Mutating a minibinder against a thioesterase superfamily protein

The target was a thioesterase superfamily protein from Lachnospiraceae.

Target sequence: MVIKVRKARSEKEAAMREKMIPELYANEYNSFIGFEIMELSSTYSKARIKADSRLHNTYGSIHGGALLSFVDAMAGATASMSGYYATTVSANLNFLLPAVNTEYIYCECMKLKTGKHILVFDIRVTDDEGNLLDSGEFSFFASKVPVLGDNLKFGK

Starting minibinder sequence: SDWILRVEIYFGGSDTPIPLPIRPDDDVGWARLKLLLDLPDADIARMRAARSAREAIALLAEILERSGIPYEIPPENQ

Backbone model:
Amino acid sequence: MVIKVRKARSEKEAAMREKMIPELYANEYNSFIGFEIMELSSTYSKARIKADSRLHNTYGSIHGGALLSFVDAMAGATASMSGYYATTVSANLNFLLPAVNTEYIYCECMKLKTGKHILVFDIRVTDDEGNLLDSGEFSFFASKVPVLGDNLKFGK
Amino acid sequence: SDWILRVEIYFGGSDTPIPLPIRPDDDVGWARLKLLLDLPDADIARMRAARSAREAIALLAEILERSGIPYEIPPENQ
């Protein structure tokens, strides 16, 4: 038995998504990682990457640094959905299981704490079968650069 | 209890849902549902105390109806 729910976005959230998602995909490093965004809001995000050989370590599973980069991009995007571009303060992942025998690896970011300037996120990384591959916590500093505006870069 | 609340959330007119299978003891799953649907703790507690998936779905449907949030419960035989 399943319940299907249709959740509207606010105009501000929709506008921030419309601006940020193309920026995230256009970044050269993010394009190399190759993640696909499934959901992006101020409190939650989900994305996936293909578990392919470009990102493998010497043992044939996804490189831990690639996972960190994937998570940092997604958690930072989630933090920036609060309204201001965010920069990483701390990043922690526990690598619990190798990513083997899976087509995709999923990253979920869930907001744990809302301060005026510091945002903290719980991280879960899973495979196609829902096995927990990584867990962790990332924190971010909200800058003064608004996502919606004429400003293009940090630095004001 | 060993039931699973199965929620599929479609954001902004998307045809691709975020699936949320939630067991009664899944603290993270309930927190995700709370955040994604902006539900008060009292409503989460009511659903979490349900004795079956059918009861939990009925409670969620009641909450969604009060909030004006569109939902559908497909027949079990389809």
């Amino acid at each position: 038995m399943v319940i299907k729910v249709r959740k509207a976005r606010s105009e501000k959230e929709a506008a921030m998504r419309e601006k940020m998602i193309p920026e995230l995909y256009a970044n050269e490093y993010n394009s190399f990682i190759g993640f696909e965004i499934m959901e992006l809001s101020s409190t939650y995000s989900k994305a996936r990457i293909k578990a392919d050989s470009r990102l493998h370590n010497t043992y044939g599973s996804i490189h831990g640094g690639a996972l960190l980069s994937f998570v940092d991009a997604m958690a930072g995007a989630t933090a920036s959905m609060s309204g201001y571009y965010a920069t990483t303060v701390s990043a922690n992942l526990n690598f619990l299981l190798p990513a083997v025998n899976t087509e995709y690896i999923y990253c979920e970011c869930m907001k744990l704490k809302t301060g005026k300037h510091i945002l903290v996120f719980d991280i879960r990384v899973t495979d196609d079968e829902g096995n927990l591959l990584d867990s962790g916590e990332f924190s971010f500093f909200a800058s003064k650069v608004p996502v919606l505006g004429d400003n293009l870069k940090f630095g004001k | 209890s060993d039931w699973i609340l199965r929620v599929e959330i479609y954001f902004g007119g998307s045809d691709t849902p975020i699936p949320l299978p939630i067991r009664p003891d899944d603290d993270v799953g309930w927190a995700r549902l709370k955040l994604l649907l902006d539900l008060p703790d009292a409503d989460i507690a009511r659903m979490r105390a349900a004795r079956s998936a059918r009861e939990a779905i009925a409670l969620l449907a009641e909450i969604l109806e009060r909030s004006g949030i569109p939902y559908e419960i497909p027949p079990e035989n389809q």

All structures and binding effects described here were computed, and none was measured.

1. Tyr71Val on the binder left predicted binding level with that of the starting design. This loop position lay against target Ile3 with either side chain, suggesting that a small branched hydrophobe could serve there as well as an aromatic ring. The mutation was not carried forward.

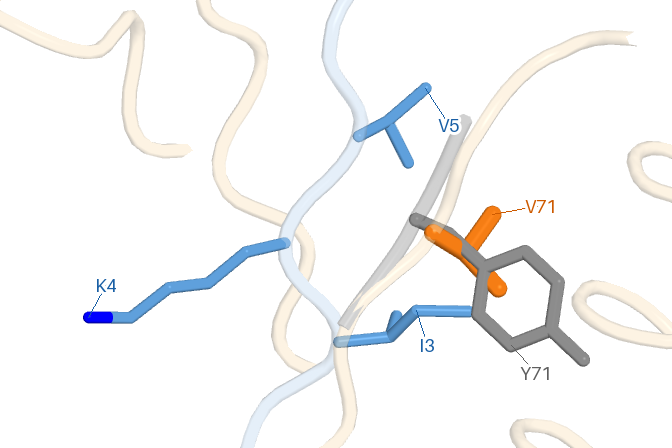
Tyr71Val near target Ile3, Lys4 and Val5, with the earlier binder overlaid on the new pose, the old side chain gray, the new one orange and target residues blue. Each close-up shows one of several predicted models, with close polar atoms joined by dashes; some don't hold up in repeat predictions, and the text doesn't count them.

2. Pro74Tyr made predicted binding no different. The loop proline had rested against target Val2 and Lys4. Tyrosine kept the Lys4 contact and formed a backbone hydrogen bond with Val2. Elsewhere, binder Leu36 gained a backbone hydrogen bond to target Lys7, while binder Ile57 lost touch with Val2. The gains and losses may have canceled, and proline stayed.

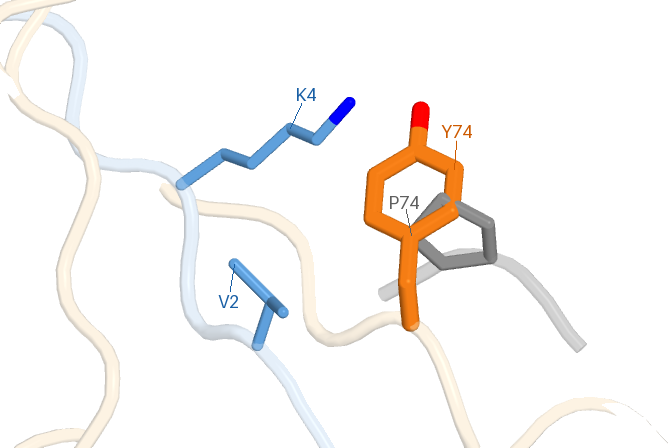
Pro74Tyr beside target Val2 and Lys4.

3. The main point about Glu76Leu was that it left the modelled interaction essentially alone. Leucine met target Met1 just as the loop glutamate had. A more hydrophobic partner for that methionine brought no evident advantage, so the starting design remained the best design so far.

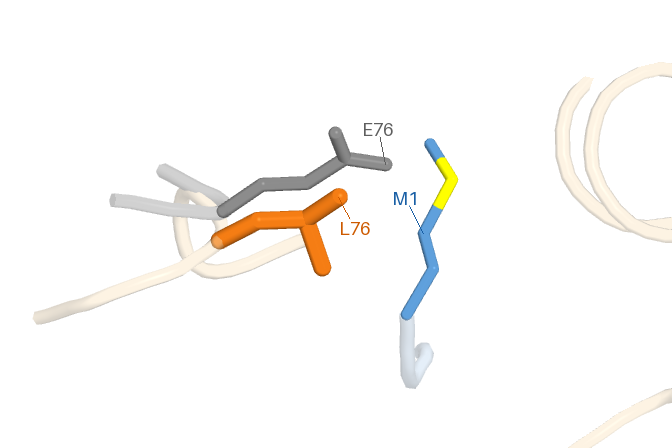
Glu76Leu with target Met1.

4. Arg6Phe, when placed in the starting binder, shifted predicted binding unfavorably. In the binder's first strand, arginine had touched target Val2 and paired through its backbone with target Ile3. Phenylalanine preserved these interactions and also reached target Met1, so the contacts did not explain the decline. The mutation was discarded.

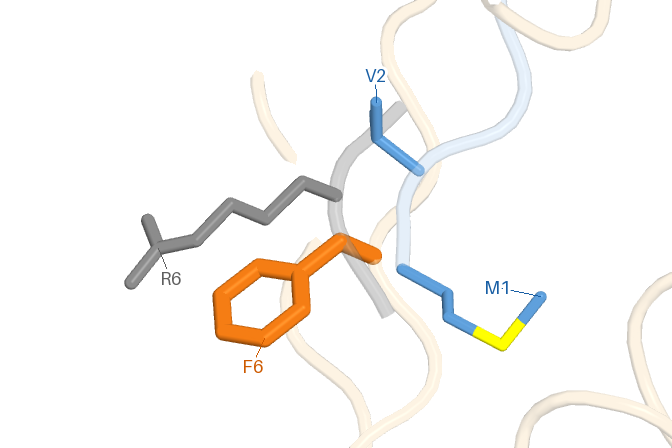
Binder Arg6Phe next to target Met1 and Val2.

5. What Gly13Lys did was boost predicted binding. The loop glycine had no steady contact with the target, and lysine only grazed target Arg6. Other binder residues gained more: Phe11 settled against target Tyr44, and the backbones of Gly12 and Leu36 formed hydrogen bonds to target Arg6 and Lys7, respectively. Replacing a flexible glycine may have helped to position the neighboring chain. The mutation was kept.

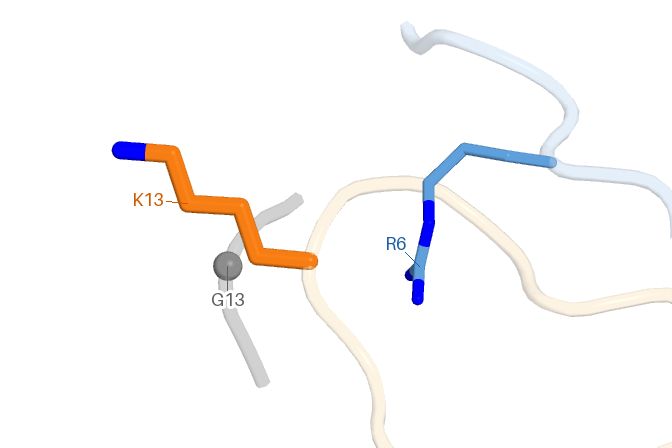
Gly13Lys and target Arg6.

6. Pro70Glu on the binder left computed binding flat against the best design so far, which now carried Lys13. Glutamate retained this loop position's backbone hydrogen bond with target Arg6 and also leaned on that residue, but the opposite charges formed no salt bridge. Binder Phe11 gained a backbone hydrogen bond to target Arg9, without evident benefit. Proline was retained.

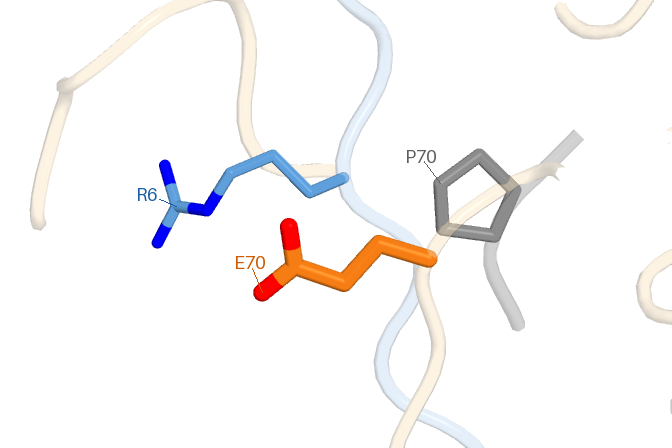
Pro70Glu alongside target Arg6.

7. Glu76Val made no real difference to predicted binding. The loop glutamate only brushed target Met1 in this design, whereas valine sat against it more fully. As with leucine in step 3, offering a hydrophobic side chain to the end of the target chain seemed to be worth little, and the mutation was dropped.

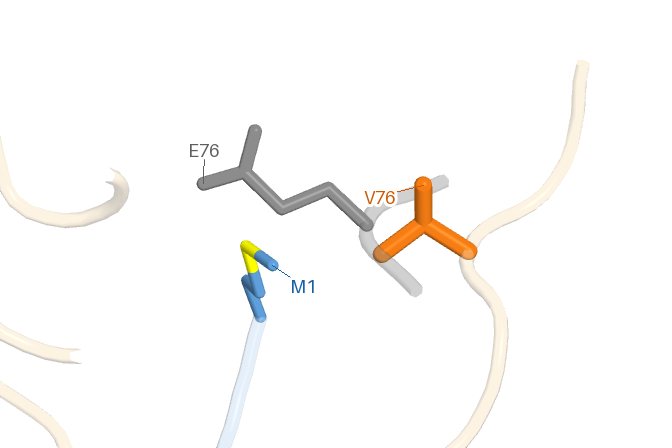
Glu76Val near target Met1.

8. The finding for Leu60Val was that it left the expected interaction about the same. From the binder's third helix, the shorter valine still reached target Ile3, which suggested some tolerance in side-chain size. Binder Pro70 also came to rest on target Arg6. With no clear gain, leucine stayed.

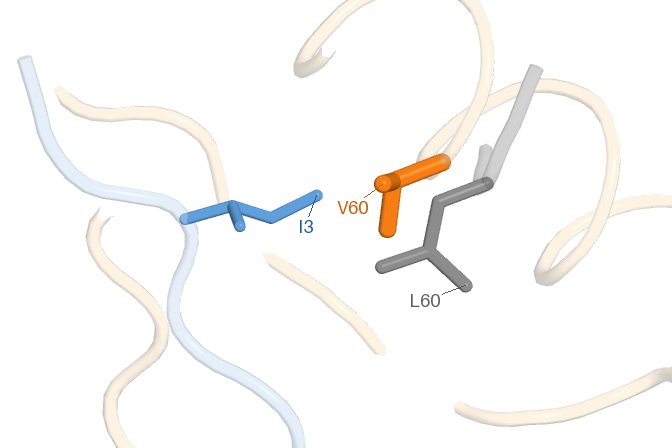
Leu60Val beside target Ile3.

9. Arg6Leu, when placed in the best design so far, left predicted binding where it was. Leucine kept the strand's contacts with target Val2 and Ile3 and added backbone pairing with target Met1. Binder Ala53 and Asn77 also met Met1, but binder Pro74 parted from target Val2 and Lys4. Since leucine was tolerated, loss of charge alone was unlikely to explain step 4. The mutation was not adopted.

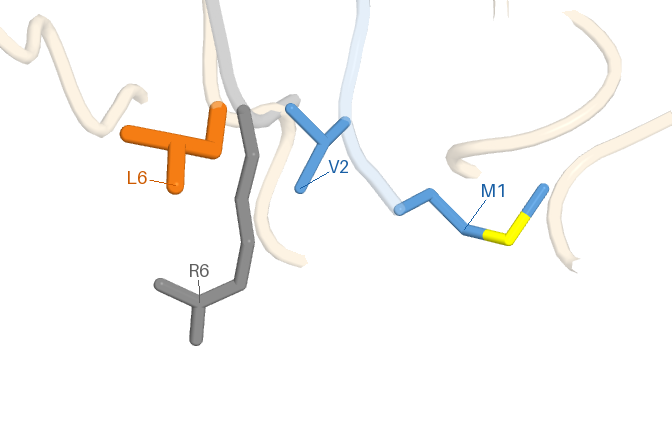
Binder Arg6Leu with target Met1 and Val2, the earlier binder overlaid on the new pose.

10. Ile18Tyr, in essence, left modelled binding as it was. Isoleucine in the binder's second strand had touched target Tyr44, and the larger tyrosine extended to target Met110 as well. Among other changes, binder Ser14 and Thr16 engaged target Glu39, while binder Phe11 and Ile57 lost their packing against target Lys7 and Val2, respectively. The interface seemed merely rearranged, and isoleucine was retained.

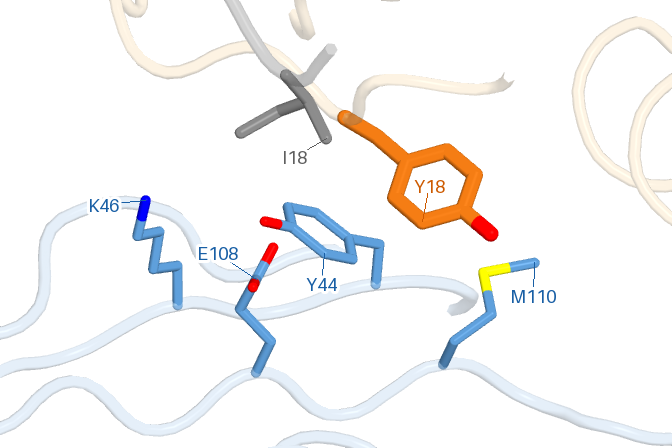
Ile18Tyr among target Tyr44, Lys46, Glu108 and Met110.

11. Gly12Asn on the binder gave predicted binding about equal to that of the best design so far. Asparagine preserved the loop's backbone hydrogen bonds to target Arg6 and Lys7, and it also lay along target Arg9 and hydrogen bonded to its backbone. Binder Phe11 gained contact with Arg9 but left target Glu39 and Tyr44, which may have offset the additions. Glycine stayed.

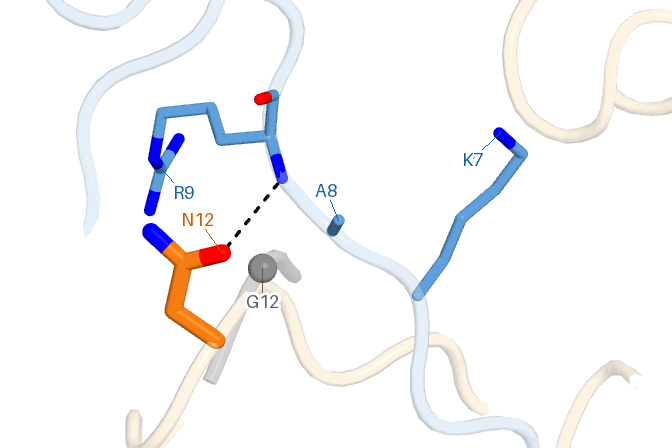
Gly12Asn near target Lys7, Ala8 and Arg9.

12. Ala31Arg made predicted binding much stronger. In the best design so far, this alanine in the first helix had no steady target contact. Arginine reached across to form a salt bridge with target Asp122, hydrogen bonded to the backbone of target Met110 and Lys111, and lay against Met110. Nearby packing shifted too, with binder Val28 meeting target Arg124 and binder Arg32 moving from target Met110 onto Glu108. The large gain plausibly came from arginine's length and its charged guanidinium group, which can engage a carboxylate and backbone carbonyls together. The mutation was carried forward with Gly13Lys.

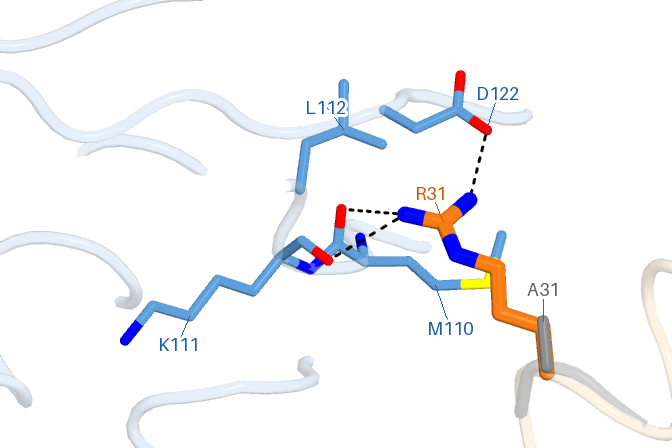
Ala31Arg with target Met110, Lys111, Leu112 and Asp122, the earlier binder overlaid on the new pose.

13. The thing to note about Ile57Gln was that it scarcely altered the computed interaction. Glutamine in the third helix touched target Met1 and Ile3 as isoleucine had, although binder Glu8 lost its packing against target Lys4. The methylene groups of a polar side chain could apparently supply enough contact here. Isoleucine was kept.

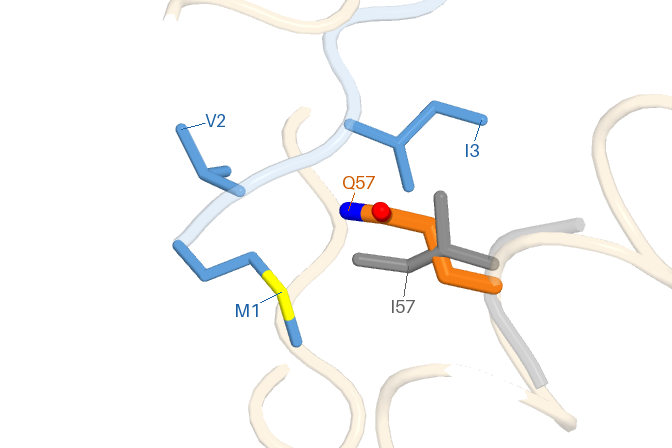
Ile57Gln next to target Met1, Val2 and Ile3.

14. Pro70Glu, when placed in the design containing Arg31, again left predicted binding where it was. The backbone hydrogen bond with target Arg6 persisted, and binder Leu37 gained a backbone hydrogen bond to target Lys7. As in step 6, putting an acid near an arginine did not produce a salt bridge, and the mutation was set aside.

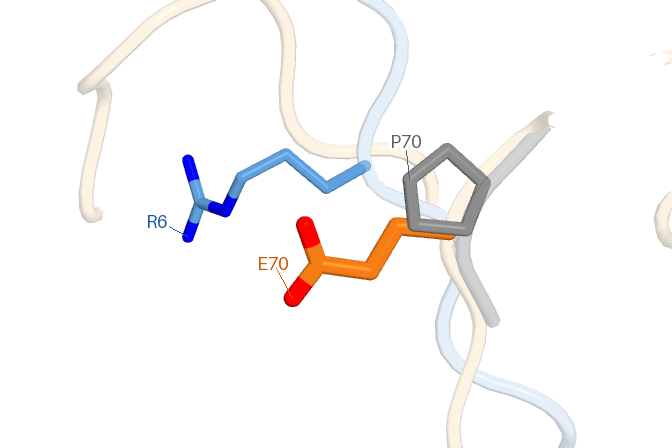
Pro70Glu shown with target Arg6.

15. What Glu8Pro did was reduce predicted binding. Glutamate in the first strand had paired through its backbone with target Ile3 and Val5. Proline still touched target Val2 and Lys4 and kept the Val5 bond, but lost the bond to Ile3. Proline has no amide hydrogen to donate, so interrupted strand pairing was a likely cause. New backbone bonds from binder Ile4 and Arg6 to target Met1 evidently did not compensate, and the mutation was rejected.

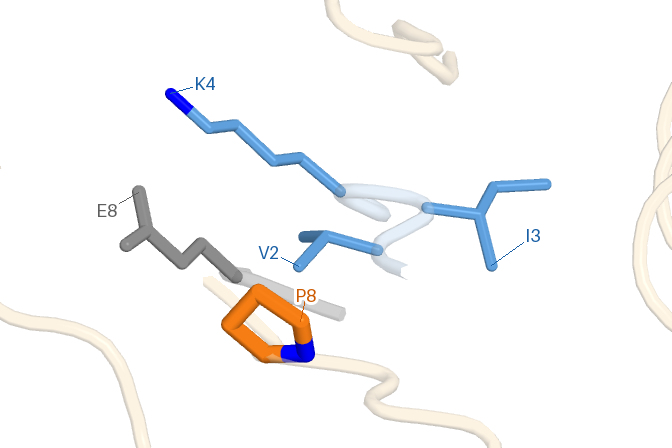
Glu8Pro beside target Val2, Ile3 and Lys4.

16. Leu37Met on the binder sent predicted binding far below that of the best design so far. Leucine in the first helix had rested on target Lys7, whereas methionine contacted target Val5 instead. The branched leucine may have fitted this space better than a flexible, unbranched chain, although the exchange of contacts hardly explained so large a loss. Leucine stayed.

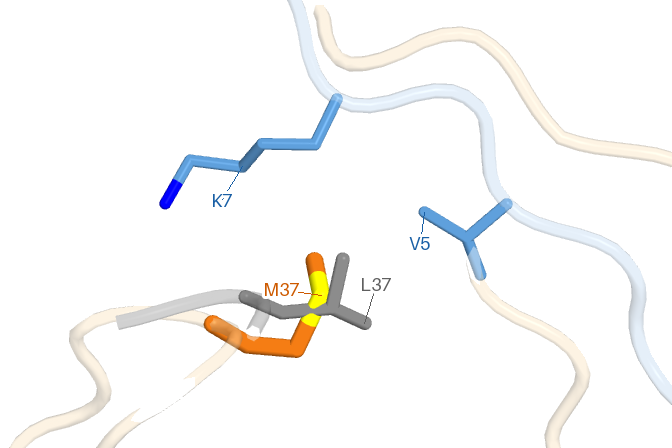
Leu37Met with target Val5 and Lys7.

17. Gly12Asp made predicted binding stronger. Aspartate kept the loop's backbone hydrogen bonds to target Arg6 and Lys7, lay against target Arg9, hydrogen bonded to its backbone and formed a salt bridge with its side chain. Asparagine in step 11 had made the same contacts apart from the salt bridge, without benefit. This pointed to the negative charge, though asparagine had been tried before Arg31 was present. The mutation was kept.

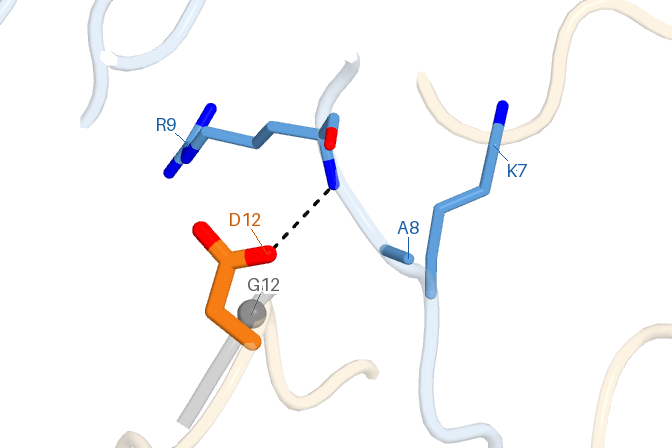
Gly12Asp alongside target Lys7, Ala8 and Arg9.

18. The point about Asp12Tyr was that it weakened the predicted interaction. The backbone hydrogen bonds to target Arg6 and Lys7 survived, but tyrosine lost all of aspartate's contacts with target Arg9. This supported the inference that a short acidic side chain suited the position, and aspartate was retained.

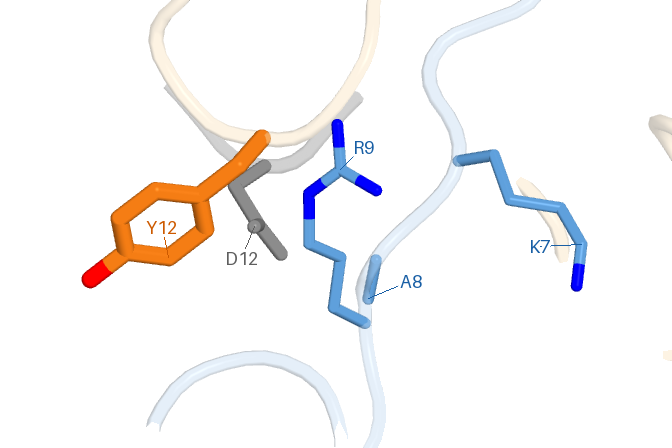
Asp12Tyr near target Lys7, Ala8 and Arg9.

The best design overall carried Gly12Asp + Gly13Lys + Ala31Arg. Its predicted binding was far better than that of the starting design, and its interface was modelled with confidence.

Final minibinder sequence: SDWILRVEIYFDKSDTPIPLPIRPDDDVGWRRLKLLLDLPDADIARMRAARSAREAIALLAEILERSGIPYEIPPENQ

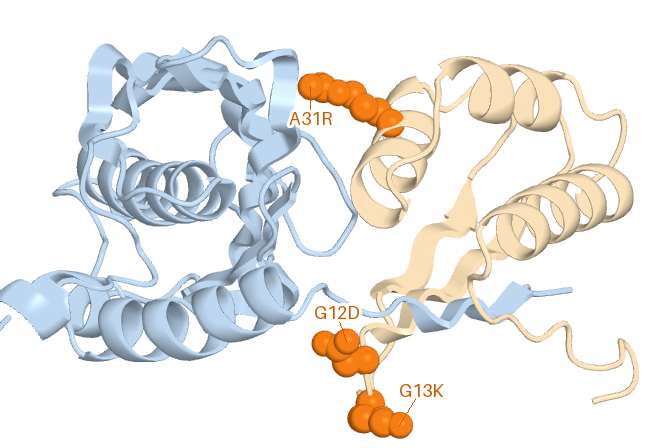
The whole final complex, with the target pale blue, the binder pale orange and side chains that differ from the start shown as orange spheres.

The predictions favored a binder that paired its backbone with the target's N-terminal strand. Binder positions 6, 8, 10 and 12 bonded along target Ile3, Val5 and Lys7, while binder positions 70 and 72 bonded to target Arg6 and Lys4. Hydrophobic binder residues, including Val7, Ile57, Leu60, Leu64, Tyr71 and Ile73, covered target Ile3 and Val5. The substitutions tried at 57, 60 and 71 were tolerated but added nothing clear.

On that framework, the predictions most strongly favored arginine at binder position 31, long enough to reach target Asp122 and the backbone of Met110 and Lys111. They also favored aspartate at 12, facing target Arg9, lysine over glycine at 13, perhaps for its effect on the loop, and the original leucine at 37.

They disfavored proline in the binder's paired strand at 8, phenylalanine at 6, tyrosine in place of aspartate at 12 and especially methionine at 37. Extra hydrophobic contact with target Met1 brought no predicted benefit. The target appeared to want intact strand pairing, supported by charged side chains placed where they could actually reach an opposite charge and the backbone nearby.